The target is the enamine deaminase RidA from Alphaproteobacteria: MAKRKSINYPGFKHENPIPNASRIGNILMSSIISGRDPATSQMPPELDAQVTNIFKQIKLCVEAAGGTVDDIIKVNFWMKDPATGRKALNGEWSTMFPDPESRPARHTLALPQNAANHVTCDFTAVIGG

The starting binder is a nanobody, numbered sequentially along its chain: QWQLVESGGGLVQAGGSLRLSCTASGFTVSSNTMGWYRQTAGNEREWVAFIFTNGKTSYADSVKGRFTISRDNAKNTVYLQMNSLKPEDTAVYYCAAMSDSPRGSLHWGQGTPVTVSS

Backbone model:
């Protein structure tokens, strides 16, 4: 049985005792990813800027684990206003996953209205290689 | 086309120091997040140090305080200064460049082997 390994990517460390992601064998599951800029550690106020930073960190995380964005099978997003906000994901989404025959599953859920973040995510990847 | 060429690897005794160099062509190191990975036999590559475009650095816990990543923009080169080397640092070290593109793969050098003898 493959041993569970904590995976951390450069630019962010959780204050709680959790890794950026956890991997057993080929399966990788990330912890929460927020819209903080990994290069500056700042949280921009705008939704679009937070989305950009999330996609940067998705890539950093899967690459830190030894995979690529093509290994991602599912991304869950949480947004304050999913019905109006999910469109903000689509530019980065289509750029990262341009082949409509080969995209991860996606689910968008609600954050509380008083949350400090406009958007957060987690993802699952299958790294076989 | 992007190319990365590592140099500076070799054999060194525990407690010693080594400086790795990575010279880039086809792109500017200051405009890209640059990093060093290492790989031991039978294991996947793991990151050890990154330098972001704004100059902020990040280190894996296993090397923090011992390794320093830096860059020289005039020479288009990234360095990894490795101090207080341990036998556990024995690996092939790879320079890596992160593309600005959301889909761009990491670009790798050929690797430079480092052996730390006890």
């Amino acid at each position: 049985m493959a041993k569970r390994k904590s995976i951390n990517y450069p630019g962010f460390k959780h204050e709680n005792p959790i890794p950026n992601a956890s991997r057993i064998g080929n399966i990788l599951m990330s912890s929460i990813i927020s819209g903080r800029d990994p290069a500056t550690s700042q949280m921009p106020p705008e939704l679009d800027a937070q989305v950009t930073n999330i996609f940067k960190q998705i890539k950093l995380c899967v690459e830190a684990a030894g995979g690529t964005v093509d290994d991602i099978i599912k991304v869950n997003f949480w947004m304050k206003d999913p019905a109006t906000g999910r469109k903000a994901l689509n530019g980065e989404w289509s750029t990262m996953f341009p082949d409509p025959e080969s995209r991860p599953a996606r689910h968008t859920l609600a954050l509380p209205q008083n949350a400090a973040n406009h958007v957060t995510c987690d993802f699952t990847a299958v790294i076989g290689g | 086309q992007w190319q990365l060429v590592e140099s500076g690897g070799g054999l060194v005794q525990a407690g010693g120091s080594l400086r790795l160099s990575c010279t880039a062509s086809g792109f500017t190191v200051s405009s890209n997040t640059m990093g060093w990975y290492r790989q031991t036999a039978g294991n996947e590559r793991e990151w050890v140090a990154f330098i972001f475009t704004n100059g902020k650095t990040s280190y894996a816990d296993s090397v923090k305080g011992r390794f320093t990543i830096s860059r020289d923009n005039a020479k288009n080169t990234v360095y990894l200064q490795m101090n207080s080397l341990k036998p556990e640092d024995t690996a092939v070290y790879y320079c890596a460049a992160m593309s600005d593109s959301p889909r761009g793969s990491l670009h790798w050098g050929q690797g430079t082997p480092v052996t730390v003898s006890s």

All structures and changes in binding here are predictions, not measurements.

Problem: If you try F52->S in the binder's CDR2, what do you expect for binding?

Solution: A large predicted decline. In the starting design, the F52 ring rests against the target's loop residues P10, G11, P38 and A39, whereas the mutant has no reliable bound pose. Serine is probably too small and polar to span those two loops. The starting design remains the parent, the best design so far, from which the next mutant is made.

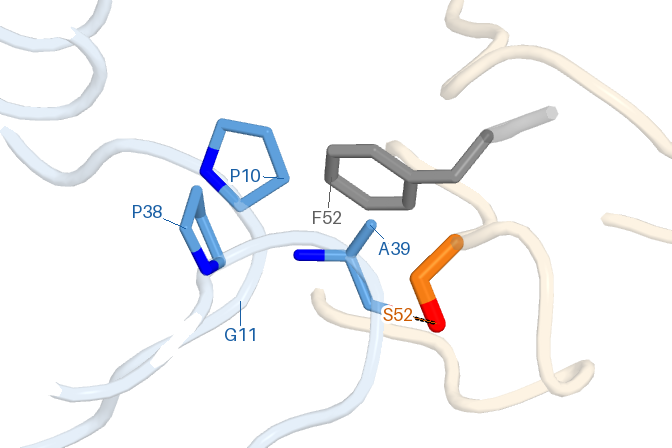
F52->S beside target P10, G11, P38 and A39, with the old side chain gray, the new one orange and target residues blue. Only one of the repeated predictions is pictured each time, with dashes for its possible hydrogen bonds; some don't hold up in repeat predictions, and the text doesn't count them.

Problem: Compare the mutant carrying N54->M in CDR2 and M98->L in CDR3 with the parent: which binds more tightly?

Solution: The parent is predicted to, and it stays. Its N54 only grazes target A39 and T40, while its M98 lies against L60 on a target helix. The mutant cannot be placed with confidence. Branched leucine may fit less well than flexible methionine, but either substitution could be responsible.

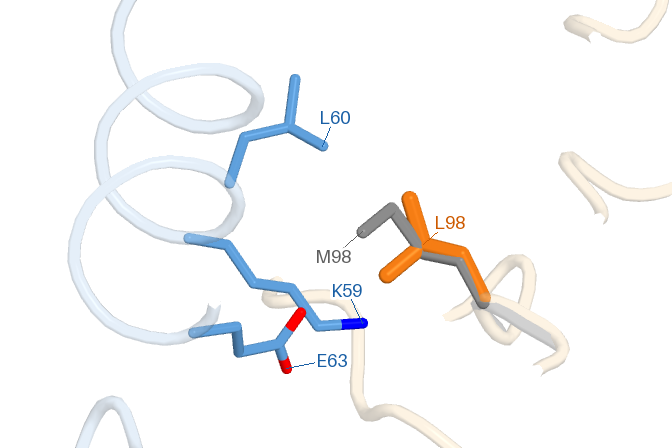
M98->L, overlaid on the parent's pose, near target K59, L60 and E63.

Problem: Does F50->I with S58->T, both in CDR2, represent an improvement?

Solution: Yes, a predicted improvement, and this mutant becomes the parent. Both positions contact target P10 before and after, so the branched side chains may fit its ring better. Yet the hydrogen bond from position 58 to the target's G11 backbone disappears, as do the contacts of binder W47, M98 and S101 with target N8, L60 and K59, respectively. The contacts alone do not explain the gain.

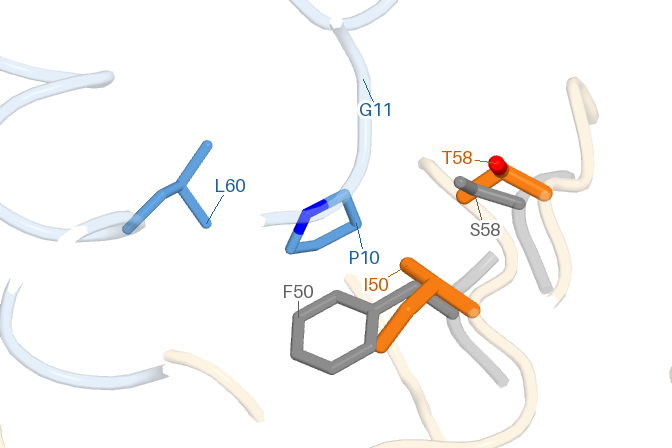
F50->I and S58->T with target P10, G11 and L60.

Problem: Tell me plainly whether P102->R with R103->N, in CDR3, helps or harms binding.

Solution: It harms predicted binding greatly. The parent's P102 sits against target T95 and M96. Its R103 forms a salt bridge with target D70, hydrogen-bonds to the M96 backbone and lies along M96 and P98. The mutant has no dependable pose. Asparagine lacks arginine's charge and reach, and an arginine one position earlier apparently cannot compensate.

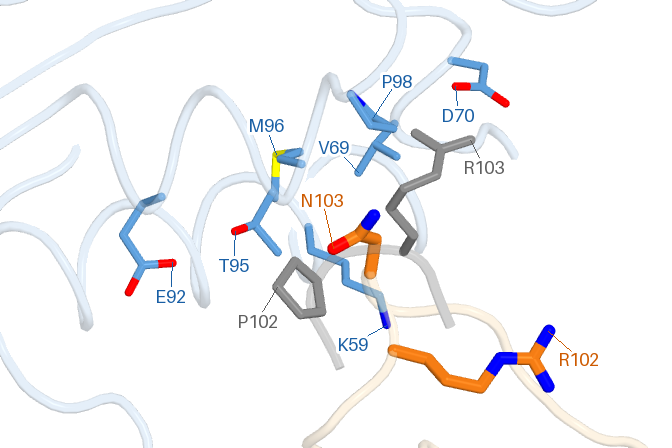
P102->R and R103->N, overlaid on the parent's pose, near target D70, T95, M96 and P98.

Problem: I need a binder at least as good as the parent. Does L106->I in CDR3 clear that bar?

Solution: Yes, it is predicted to surpass the parent, and takes its place. Both isomers lie against E63 on a target helix. Isoleucine branches closer to the backbone, which may steady the loop, though the unchanged contact offers no explanation.

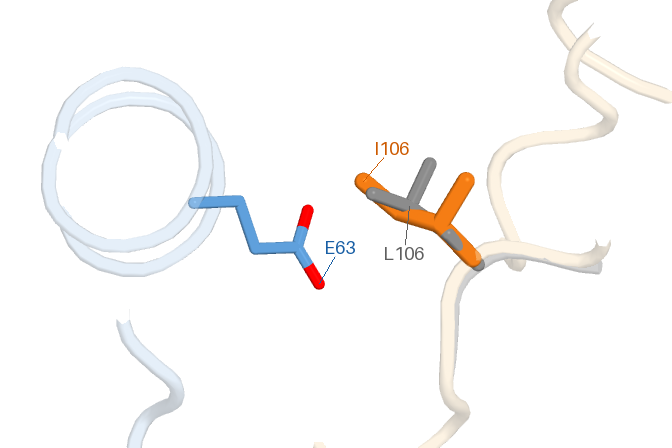
L106->I beside target E63.

Problem: What would you anticipate from P102->A together with R103->Y?

Solution: A steep decline in computed binding, with no trustworthy pose. Tyrosine cannot reproduce R103's salt bridge to target D70, and alanine gives up the rigid ring that meets target T95 and M96. Either loss could matter.

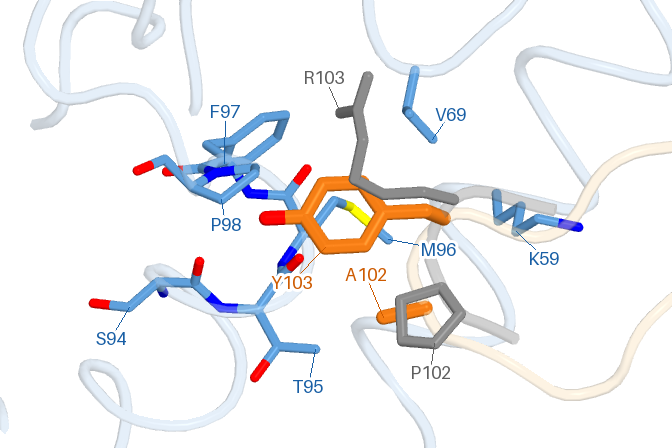
P102->A and R103->Y, overlaid on the parent's pose, near target T95, M96 and P98.

Problem: Which binds more tightly, the parent or its CDR2 mutant with K56->S and T58->V?

Solution: The mutant, by prediction, so it becomes the parent. Binder K56 touches target A39 and hydrogen-bonds to S41, while the shorter S56 bonds to the A39 backbone instead. V58 keeps the contact with target P10, replacing threonine's hydroxyl with a methyl group. A less floppy hydrogen-bonding side chain and a greasier partner for proline could each contribute.

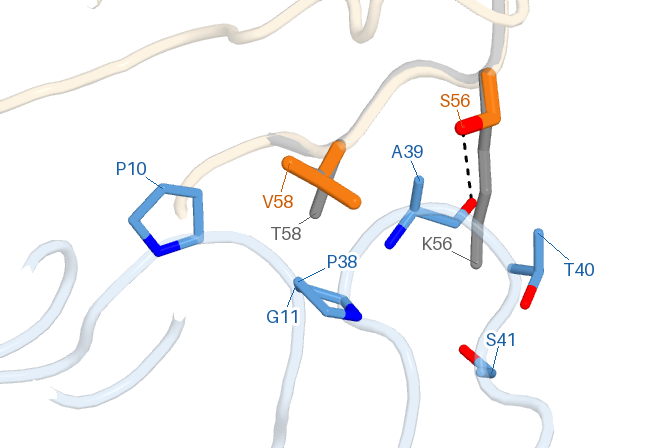
K56->S and T58->V with target P10, A39 and S41.

Problem: Is G104->Y in CDR3 an improvement?

Solution: No, it is a large predicted regression. The parent's G104 backbone hydrogen-bonds to target K59, and the mutant finds no convincing pose. The ring may not fit, or the loop may need a backbone shape that glycine adopts most easily.

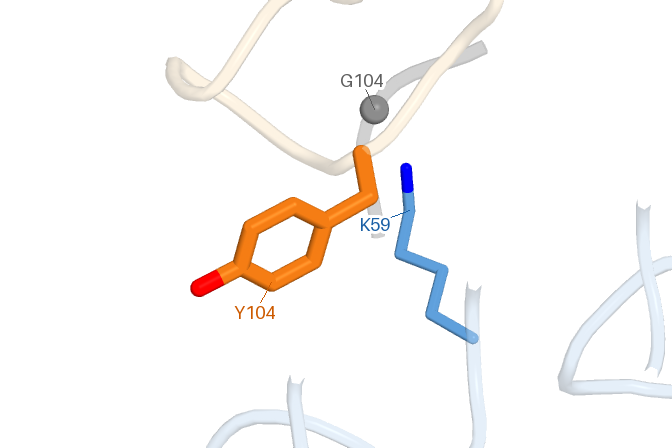
G104->Y, overlaid on the parent's pose, beside target K59.

Problem: Does combining I50->F with P102->A help or harm?

Solution: It harms modelled binding severely. Position 50 still meets target P10, and position 102 still meets target T95 and M96, so the contacts leave the drop unexplained. Losing proline may loosen CDR3, but the return to phenylalanine may also cost something.

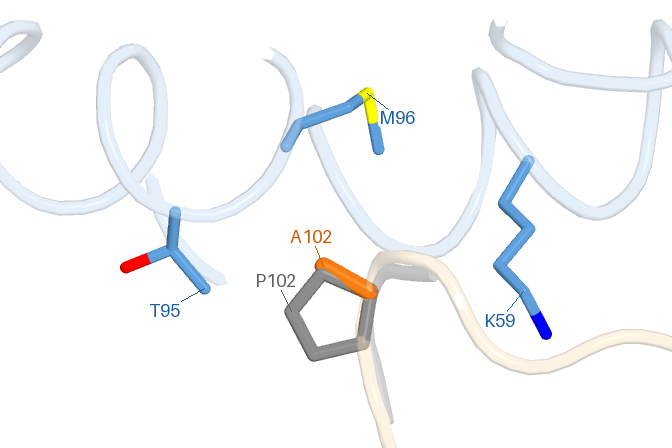
P102->A with target K59, T95 and M96.

Problem: Is the CDR3 mutant with S99->Q and G104->Q at least as good as the parent?

Solution: No, its predicted binding falls far short. In the parent, both positions hydrogen-bond to target K59 through their backbones. Glutamine has those same backbone atoms, yet the mutant cannot be reliably placed, suggesting that the longer side chains disturb the loop's shape.

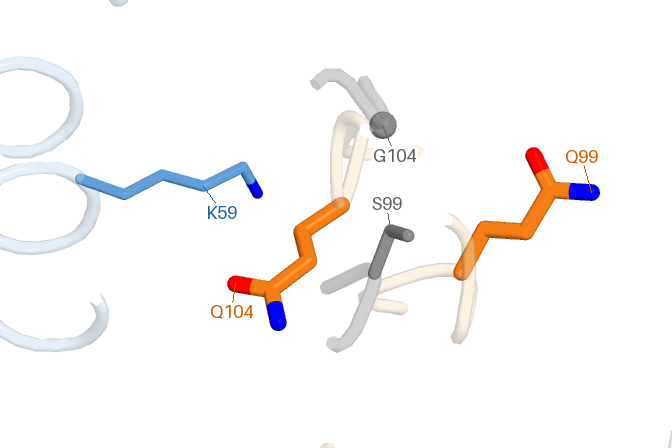
S99->Q and G104->Q, overlaid on the parent's pose, around target K59.

Problem: If you make V58->M and I106->M, what should happen to binding?

Solution: It is predicted to decline sharply. Position 58 shifts its contact from target P10 to G11, while position 106 stays against target E63. Both substitutions trade a compact, branched side chain for a long, flexible one. Leaving P10 is a plausible cost, but the two effects cannot be separated.

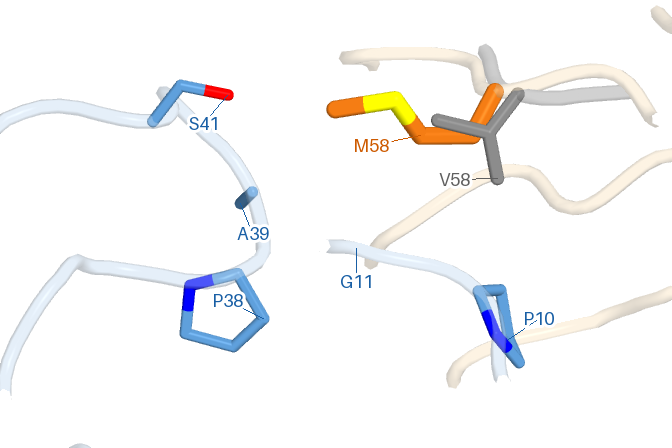
V58->M with target P10, G11, P38, A39 and S41.

Problem: Set G104->S against the parent: which is the tighter binder?

Solution: The parent, by a wide predicted margin. Its G104 backbone bonds to target K59, whereas the mutant has no credible pose. Since even a small side chain does this alone, the loop probably depends on glycine's backbone freedom.

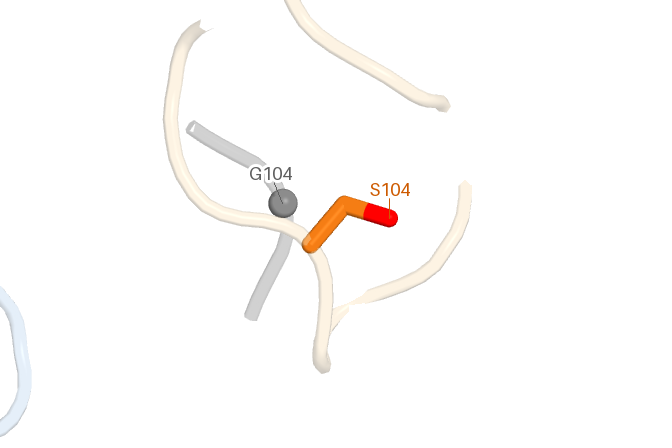
G104->S in close-up, with no target residue near enough to be drawn.

Problem: Does S56->W with P102->F improve on the parent?

Solution: No, computed binding is far worse, and the pose is uncertain. Bulky rings replace the serine that bonds to the target's A39 backbone and the proline that meets target T95 and M96. Crowding at either site could be the cause.

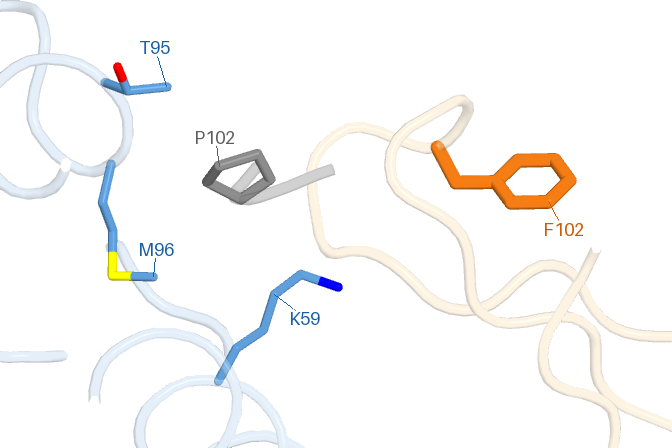
P102->F, overlaid on the parent's pose, near target K59, T95 and M96.

Problem: Plainly, does S99->M with S101->G, in CDR3, help or harm?

Solution: It harms predicted binding. Position 99 loses its backbone hydrogen bond to target K59 and now merely brushes it, as position 101 does both before and after. A larger side chain or the added glycine's flexibility may shift the loop.

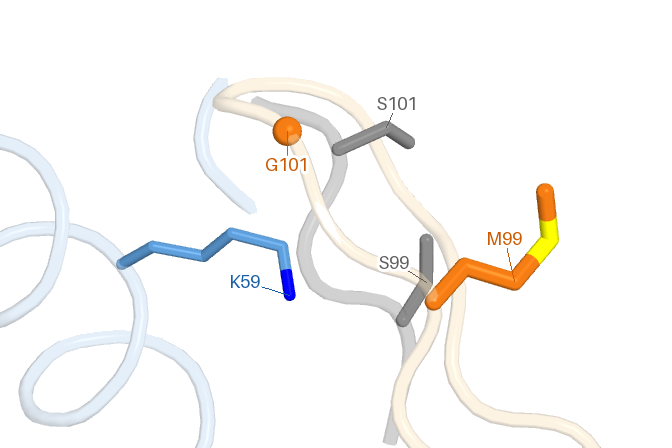
S99->M and S101->G beside target K59.

Problem: The bar is to match the parent. Does I106->L clear it?

Solution: No, it is predicted to fall short. Either residue contacts target E63, so the reason is not evident. The reversal does agree with the earlier gain from isoleucine, now with different residues in CDR2.

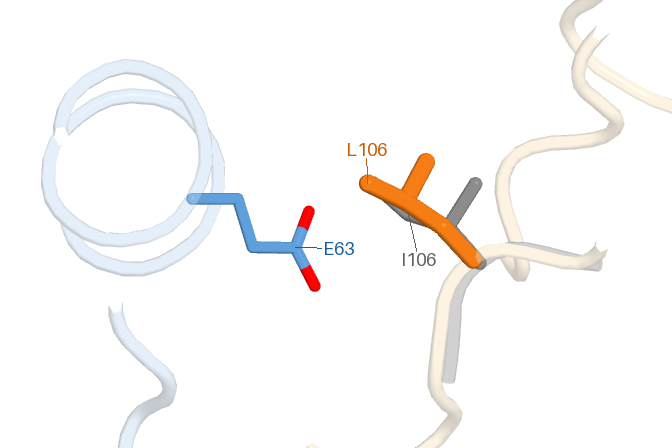
I106->L beside target E63.

Problem: What do you anticipate from M98->H together with P102->D?

Solution: A large predicted decline, with no well-defined pose. This parent's M98 only skims target L60 and E63, while its P102 rests on target T95 and M96. Aspartate would bring charge to a partly nonpolar patch and remove proline's rigidity, although histidine may share the blame.

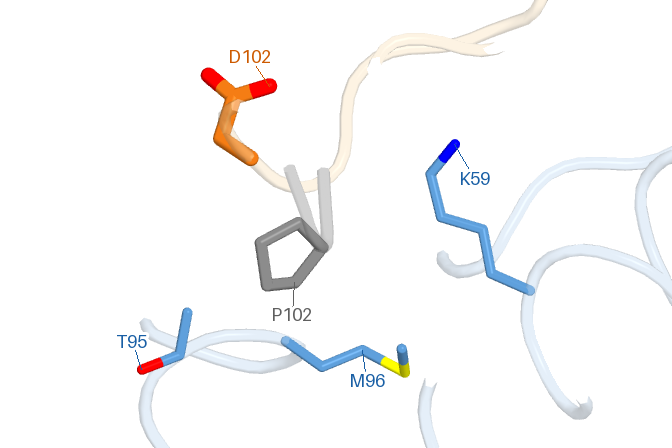
P102->D with target K59, T95 and M96.

The best design overall carries F50->I, K56->S, S58->V (by way of threonine) and L106->I. It has a confidently modelled interface and is predicted to bind far better than the start.

Its sequence is: QWQLVESGGGLVQAGGSLRLSCTASGFTVSSNTMGWYRQTAGNEREWVAIIFTNGSTVYADSVKGRFTISRDNAKNTVYLQMNSLKPEDTAVYYCAAMSDSPRGSIHWGQGTPVTVSS

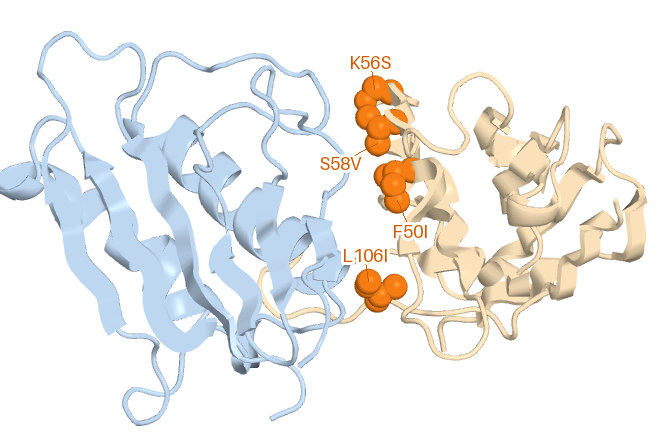
The final complex, with the target pale blue, the binder pale orange and side chains that differ from the start as orange spheres.

What, then, does this target want? Around its P10 loop, the predictions favor compact, branched, nonpolar side chains at binder positions 50 and 58. Against its P38 and A39, they favor the aromatic F52 and a small hydrogen-bonding S56. The gains at 50, 56 and 58 come from paired substitutions, so individual credit is uncertain. The binder's framework adds untested contacts: W47 against target N8, Y9 and P10, and a salt bridge from D61 to target K13.

Along the target's helices, the predictions favor a CDR3 that keeps its shape. Binder S99 and G104 offer their backbones to target K59, P102 rests on target T95 and M96, the positive R103 pairs with target D70, and isoleucine outperforms leucine at 106 against target E63. The clearest things to avoid are shrinking F52 to serine and giving position 104 a side chain. Every mutant that replaces M98, S99, P102 or R103 is also predicted to bind worse, though each carries a second substitution, and so is the mutant with methionine at both 58 and 106.